The target is an integral membrane protein from Mytilinidiales.

Target sequence: MAAPNKILLSAAALHTLLSAAHTASGLTMFKDPAFARLPAILTKRVQAGWFEGSVFFAMLGLINYRWAHSGLADSTELGVAGLISLVCFGAGGWYAKSGDKAGGVLLTFAGLLQGVGVRSVL

Starting nanobody, numbered sequentially along the chain: DVQLVESGGGLVQAGGSLRVSCAASGRTDYVRAMGWFRQAPGKEREFVAAIRWLVGITYYADSVKGRFTISRDSAKNTVYLQMNSLKPEDTAVYYCAASESPNPDDAYDEDAYPYWGQGTQVTVSS

Here is the predicted structure of the unmutated complex.
Amino acid sequence: MAAPNKILLSAAALHTLLSAAHTASGLTMFKDPAFARLPAILTKRVQAGWFEGSVFFAMLGLINYRWAHSGLADSTELGVAGLISLVCFGAGGWYAKSGDKAGGVLLTFAGLLQGVGVRSVL
Amino acid sequence: DVQLVESGGGLVQAGGSLRVSCAASGRTDYVRAMGWFRQAPGKEREFVAAIRWLVGITYYADSVKGRFTISRDSAKNTVYLQMNSLKPEDTAVYYCAASESPNPDDAYDEDAYPYWGQGTQVTVSS
């Protein structure tokens, strides 16, 4: 029986931790009184999007875990890997530009780790 | 379970060419690599060539590099081994094998291949 790919296991762990950190960050961030100055609908939309992002990281954790054990099955999964990279590097750049340098570094590293891991099972 | 059926073996003169094929059926959606191993009489089975299924990266034993080409037809779940410039030393039973391993380095390791064909005889006369 083949051992799972260690790079993709690391990516799975990182994305799972990012899901938890992203959730905790949101719970703190939305206590900021600046949100009371926004129309309620805008605050609700931001909250929904933020916690959908937390679920997204959880899904990435699961996907990277499966790929660590099974490799990528077909070109559709290569497409999913490309979309993950697009989101990680895109959001990483966006956070860095907006002044969240720690978030930018973490997302960029997550994208690099996932990309190297995917390449290592091709 | 994956079933593997080889075909195309035979008798050929030294310097000649032969193509063997292996068709996979059954639970093939978990297959990540297919390969060829060979066993000459009185010798241990040895790695010949392998191909990663998704992107087609190939691996060869040093003894066959430049002479043998492995390829695949993913629509037919079939792998081919084109054997050129054949030598009497290439005479063997050629076995098709399939692996579910996610790791490319396992391509060389016959223990990473749980599925095997019955083999096809290739005989190269001098």

Every structure and binding effect described here was predicted by computation, not measured.

The first design, D29N/D105E, was predicted to be beneficial for binding. In the nanobody's CDR1, position 29 only grazed the target's A73 before and after, while position 105 in CDR3 had no lasting contact in either form. One mutation removed a negative charge and the other lengthened an acidic side chain, but the contacts did not explain the gain or single out either change. Both were carried forward.

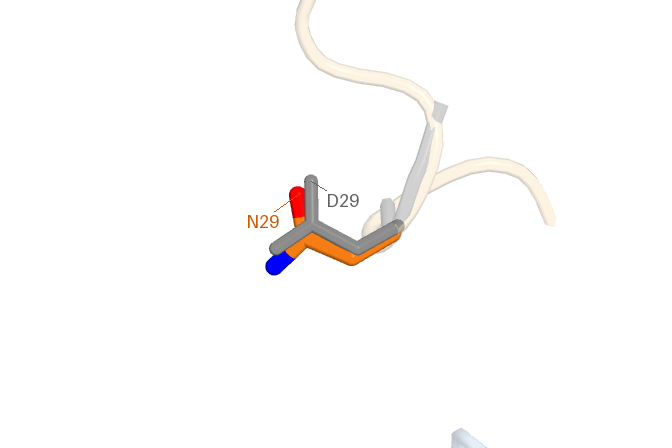
D29N, with no target residue near enough to draw; close-ups show the old side chain in gray, the new one in orange and target residues in blue. The close-ups each come from a single predicted structure, whose polar contacts are dashed; only those that persist from model to model count as bonds in the text.

The binder with S101Y was a far weaker predicted hit than the best design so far. The CDR3 serine had brushed the target's A2, and with tyrosine the nanobody could no longer be placed reliably. There may have been too little room for an aromatic ring beside the target's N-terminus.

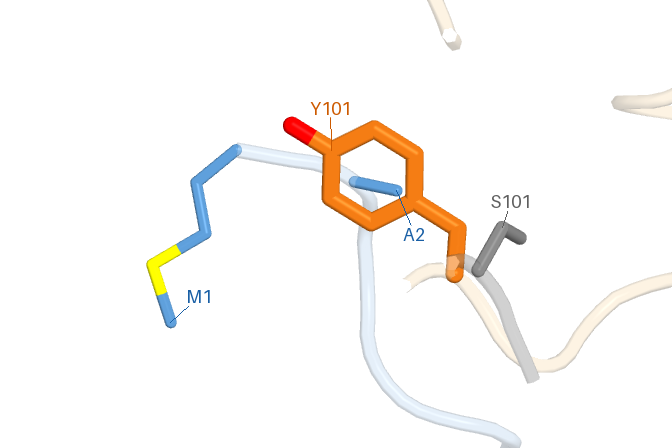
S101Y beside the target's M1 and A2.

I57V was expected to make binding neither stronger nor weaker. The CDR2 isoleucine had only just reached the target's L122, and valine, one carbon smaller, gave up that marginal contact at no apparent cost. Isoleucine stayed.

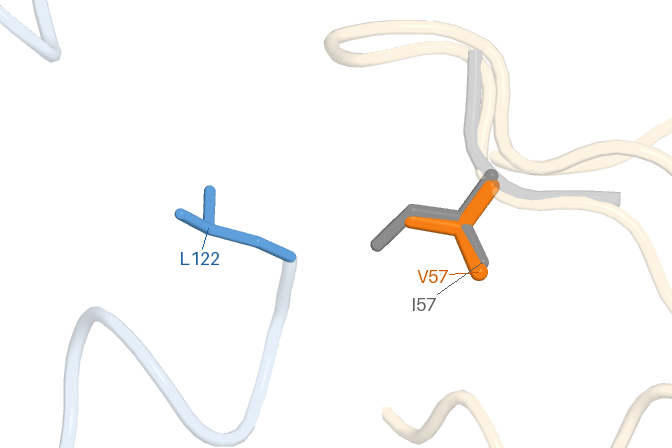
I57V with the target's L122.

With R52W/N103Y, the modelled interaction suffered badly. R52 in CDR2 had hydrogen-bonded to the backbone of the target's V121 and L122 while resting against L122, and N103 in CDR3 had bonded to the backbone of the target's A3. The variant had no convincing binding mode. Bulky rings probably could not reproduce those polar contacts, though the blame could not be divided between the mutations.

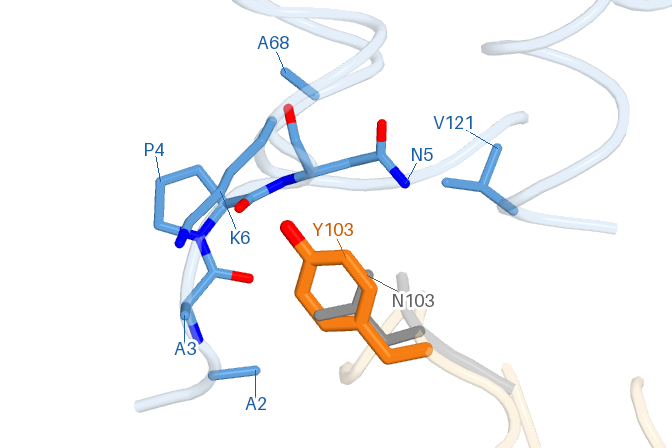
N103Y, overlaid on the earlier design's pose, with the target's A2 to K6, A68 and V121.

For R32L, the prediction was a large loss of affinity. The CDR1 arginine had lain against the target's A73 and hydrogen-bonded to the backbone of S70 and L72, where a target helix runs into a loop. A leucine side chain can pack but cannot donate hydrogen bonds, which may be why no well-defined complex emerged.

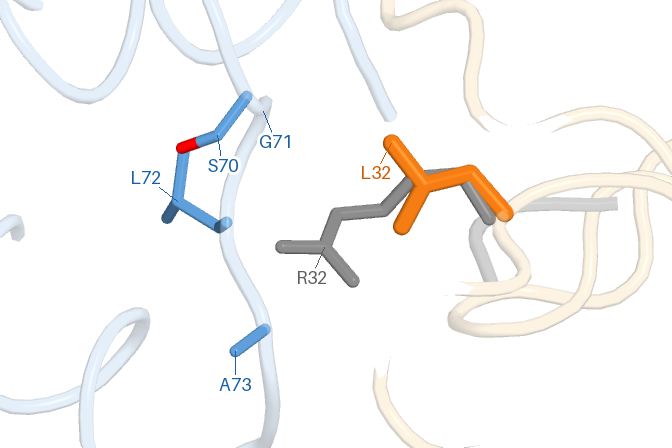
R32L beside the target's S70, G71, L72 and A73.

As far as predicted binding went, R32D/P102V was highly detrimental. Aspartate put a short, negative side chain where arginine had reached the target's backbone, and valine replaced a CDR3 proline nestled against the target's H69, S70 and V121. The nanobody's position became uncertain. Losing the hydrogen-bond donor, the rigid proline ring or both could have been responsible.

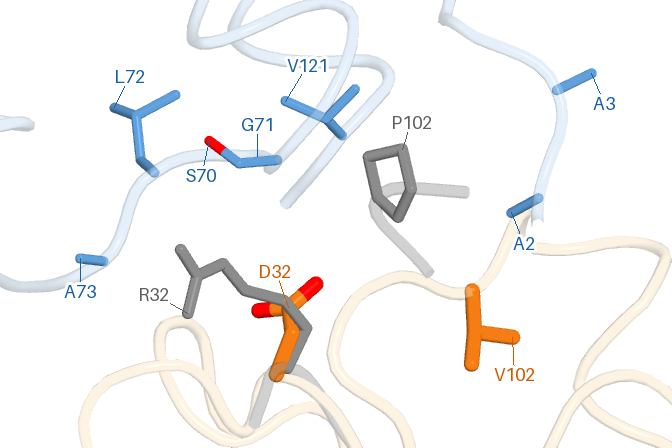
R32D/P102V, overlaid on the earlier design's pose, with the target's A2, A3, S70 to A73 and V121.

The S101T binder was computed to be comparable to the best design so far. Like serine, threonine made only glancing contact with the target's A2. It keeps the hydroxyl and adds just a methyl group, which this spot apparently accommodated much more easily than tyrosine's ring. The mutation was not kept.

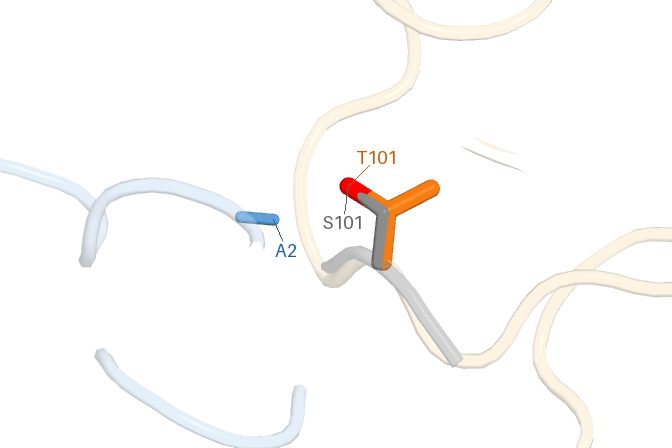
S101T next to the target's A2.

There was reason to expect that P102L would make binding much weaker. Proline had fitted against the target's H69, S70 and V121, whereas the leucine variant found no dependable placement. This time position 102 changed alone, showing that a hydrophobic side chain was not enough. Proline's compact shape, or its restraint on the CDR3 backbone, probably suited these helix ends.

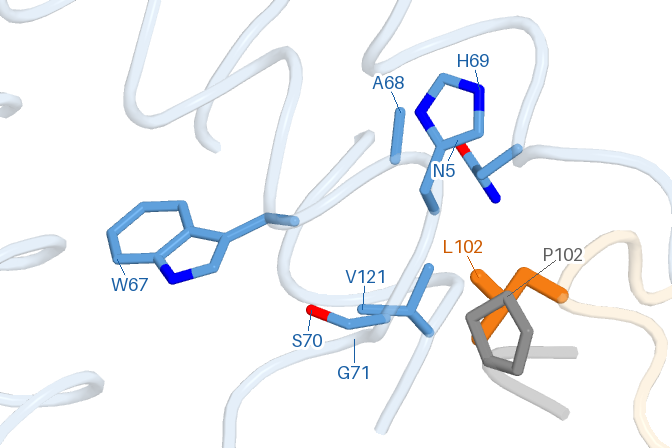
P102L among the target's N5, W67 to G71 and V121.

The predicted interaction between the target and the R32Y/N103R variant suffered severely. Both original residues had hydrogen-bonded to the target's backbone, R32 at S70 and L72, and N103 at A3. Their replacements can also donate hydrogen bonds, yet the complex was poorly defined. Reach and geometry seemed to matter at one or both sites.

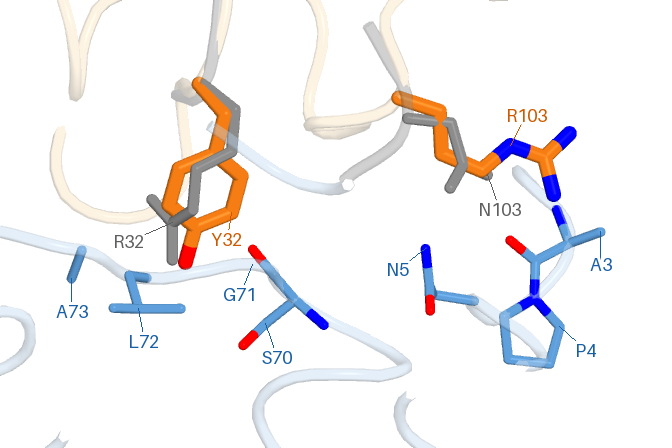
R32Y/N103R, overlaid on the earlier design's pose, with the target's A3 to N5 and S70 to A73.

For A107V, the predicted outcome was a gain of affinity. Neither alanine nor valine at this CDR3 position kept in contact with the target, so the contacts offered no explanation. The larger, branched side chain might have helped support the loop from within the nanobody. A107V joined D29N/D105E in the best design so far.

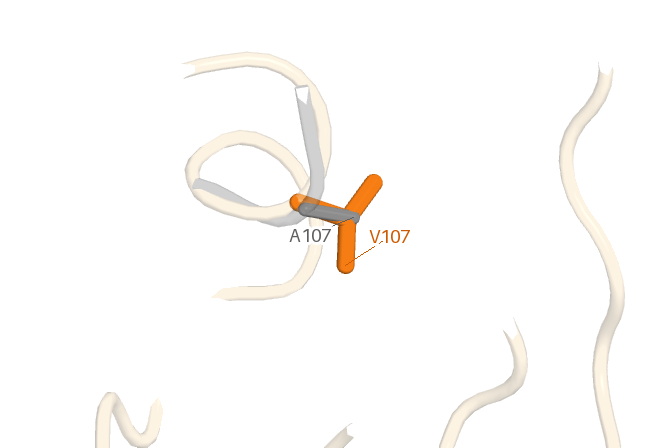
A107V, with no target residue close enough to be shown.

L54G/D106E was strongly detrimental to modelled binding. L54 in CDR2 had sat against the target's L72, D74 and L78, while D106 in CDR3 had merely skimmed the target's A2. With both changed, no clear binding arrangement remained. Stripping a leucine from a largely hydrophobic patch, and loosening the backbone with glycine, was a plausible cause, but neither mutation was tested alone.

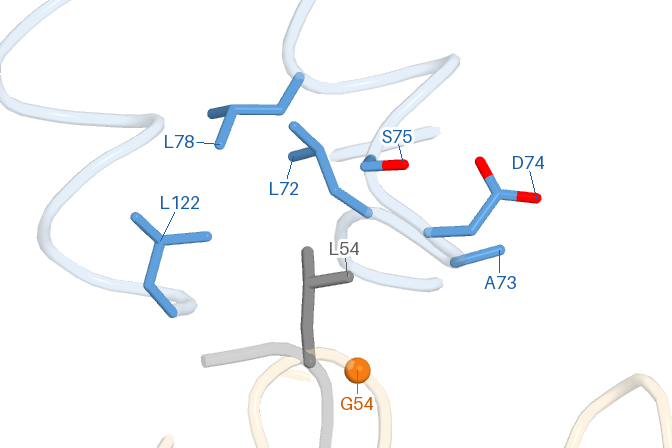
L54G with the target's L72 to S75, L78 and L122.

The binder carrying R32G/P102L was predicted to be a much weaker hit than the best design so far. Glycine removed the side chain that had bonded to the target's S70 backbone and leaned on A73, and leucine replaced the proline touching the target's H69 and S70. The variant could not be positioned with confidence, in keeping with the earlier single mutations at both sites.

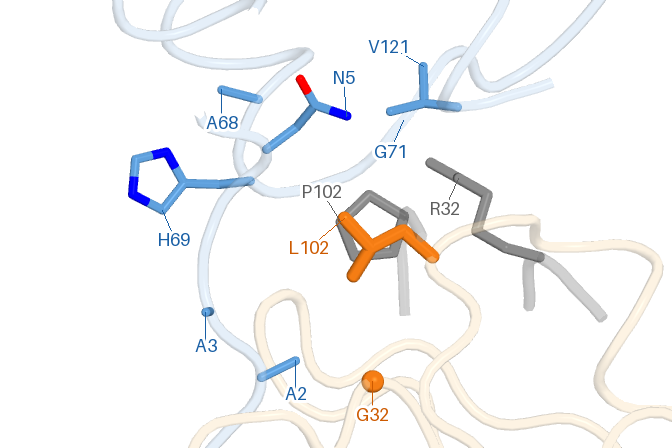
R32G/P102L with the target's A2, A3, N5, A68, H69, G71 and V121.

R52Y was expected to weaken binding greatly. Arginine had held the very end of the target chain, hydrogen-bonding to the backbone of V121 and L122 and lying along L122. Tyrosine left the binding mode unresolved. A long, flexible, positively charged side chain is well suited to exposed backbone oxygens, and a stiff ring was probably a poor substitute, as tryptophan may also have been.

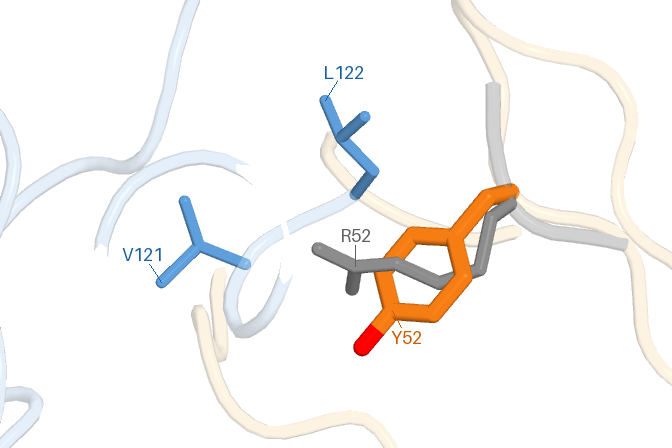
R52Y, overlaid on the earlier design's pose, with the target's V121 and L122.

The computed interaction suffered with N103S. In the best design so far, asparagine hydrogen-bonded to the target's A3 backbone and to N5, but serine managed only a faint touch on A3. Although still polar, it was probably too short to reach the same partners. The setback was clear, if milder than those of the double mutants that had changed this position.

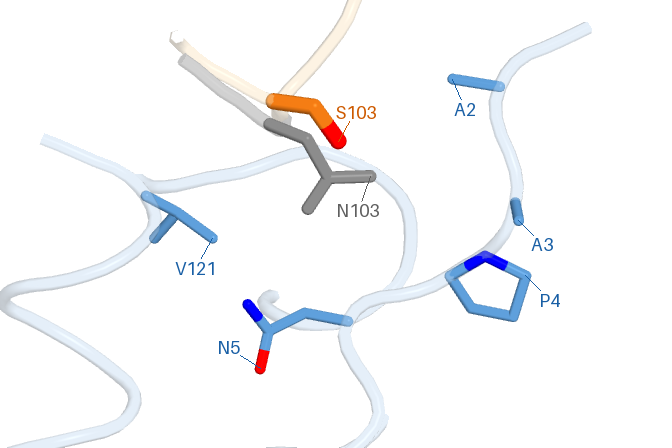
N103S near the target's A2 to N5 and V121.

For P104A, the prediction was higher affinity. This CDR3 proline had rested on the target's S120 and V121, whereas alanine made a backbone-to-backbone hydrogen bond with S120. Unlike proline, alanine has a backbone NH and more freedom to adjust, either of which could have enabled that bond at the end of the target's helix. The nanobody's V55 lost its packing against the target's L122, but the net result was favorable and P104A was carried forward.

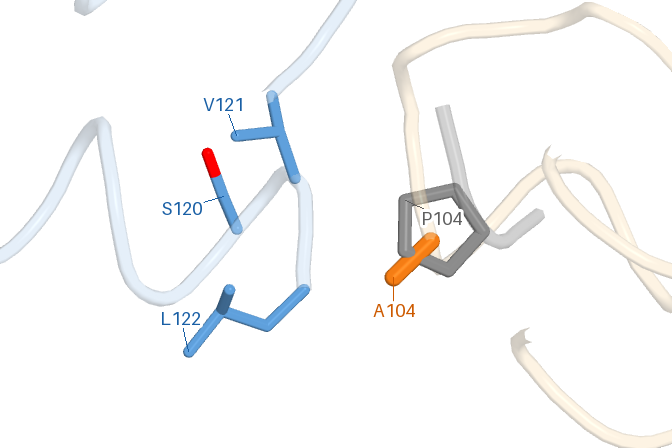
P104A with the target's S120, V121 and L122.

In terms of predicted binding, S101F was very detrimental. Phenylalanine only brushed the target's A2, as serine had, but contacts shifted elsewhere. The nanobody's V55 regained its contact with the target's L122, I57 lost the packing it had by then made there, and P102 came away from the target's S70. Together with the tyrosine and threonine results, this suggested that a large ring at 101 disturbed the wider fit.

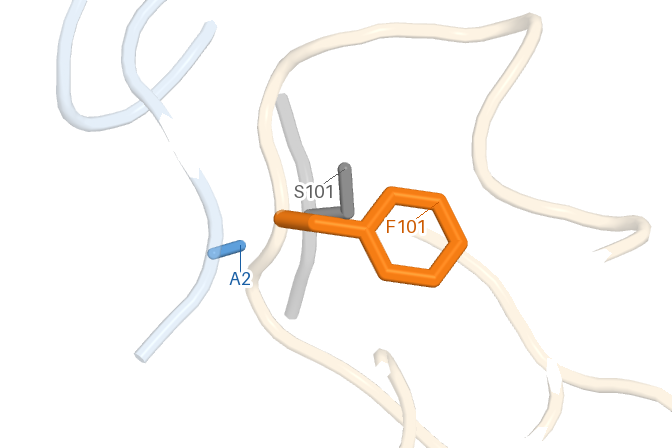
S101F beside the target's A2.

The binder with P102L, now alongside A107V and P104A, was a far weaker predicted hit than the best design so far. Proline had still been seated against the target's H69 and S70, and leucine again left no trustworthy complex. The proline at 104 had been replaceable, but the preference for proline over leucine at 102 survived the nearby changes.

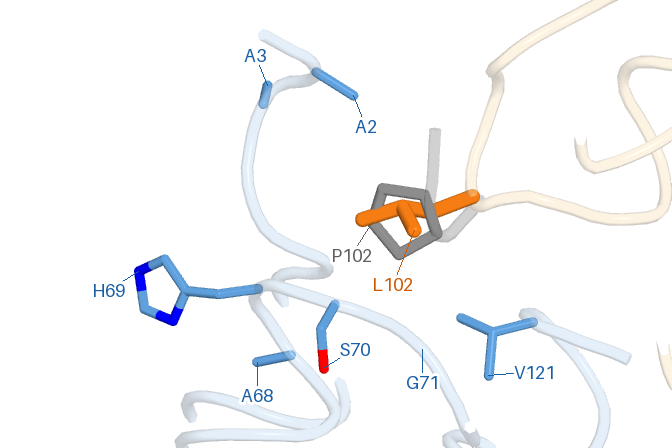
P102L with the target's A2, A3, A68 to G71 and V121.

The best design overall was D29N/P104A/D105E/A107V. Its predicted binding was far better than that of the starting nanobody, and its interface was modelled with confidence.

Final sequence: DVQLVESGGGLVQAGGSLRVSCAASGRTNYVRAMGWFRQAPGKEREFVAAIRWLVGITYYADSVKGRFTISRDSAKNTVYLQMNSLKPEDTAVYYCAASESPNAEDVYDEDAYPYWGQGTQVTVSS

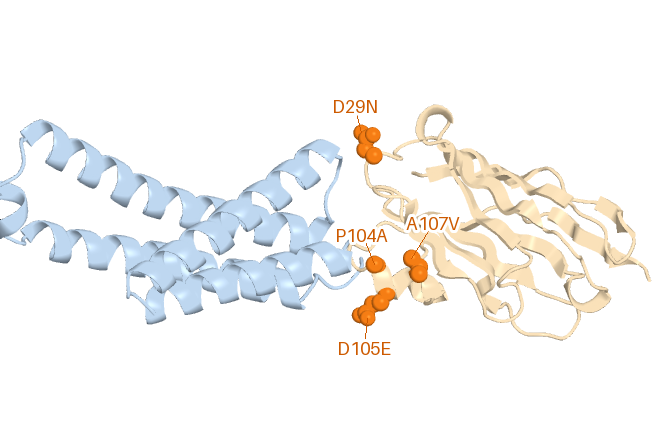
The whole final complex, with the target in pale blue, the nanobody in pale orange and the side chains that differ from the start as orange spheres.

Against this target, the predictions favored a binder that hydrogen-bonds to exposed backbone at helix ends, in loops and near the chain termini. That meant arginine at 32 for the target's S70, arginine at 52 for V121 and L122, and asparagine at 103 for the A3 backbone and nearby N5. At 104 they favored alanine over proline, with the binder's own backbone meeting the target's S120. Nonpolar side chains completed the interface: proline at 102 against the target's H69 and S70, leucine at 54 against L72, D74 and L78, and isoleucine at 57 against L122, although valine had done about as well there in an earlier design. Outside the main contacts, the binder's V107 and the N29/E105 pair helped for reasons that remained unclear.

The predictions argued against aromatic rings at binder position 101, where serine or threonine fitted, and against replacing either arginine, exchanging P102 or shortening N103. Removing the L54 side chain also looked risky, though that evidence came only from a double mutant.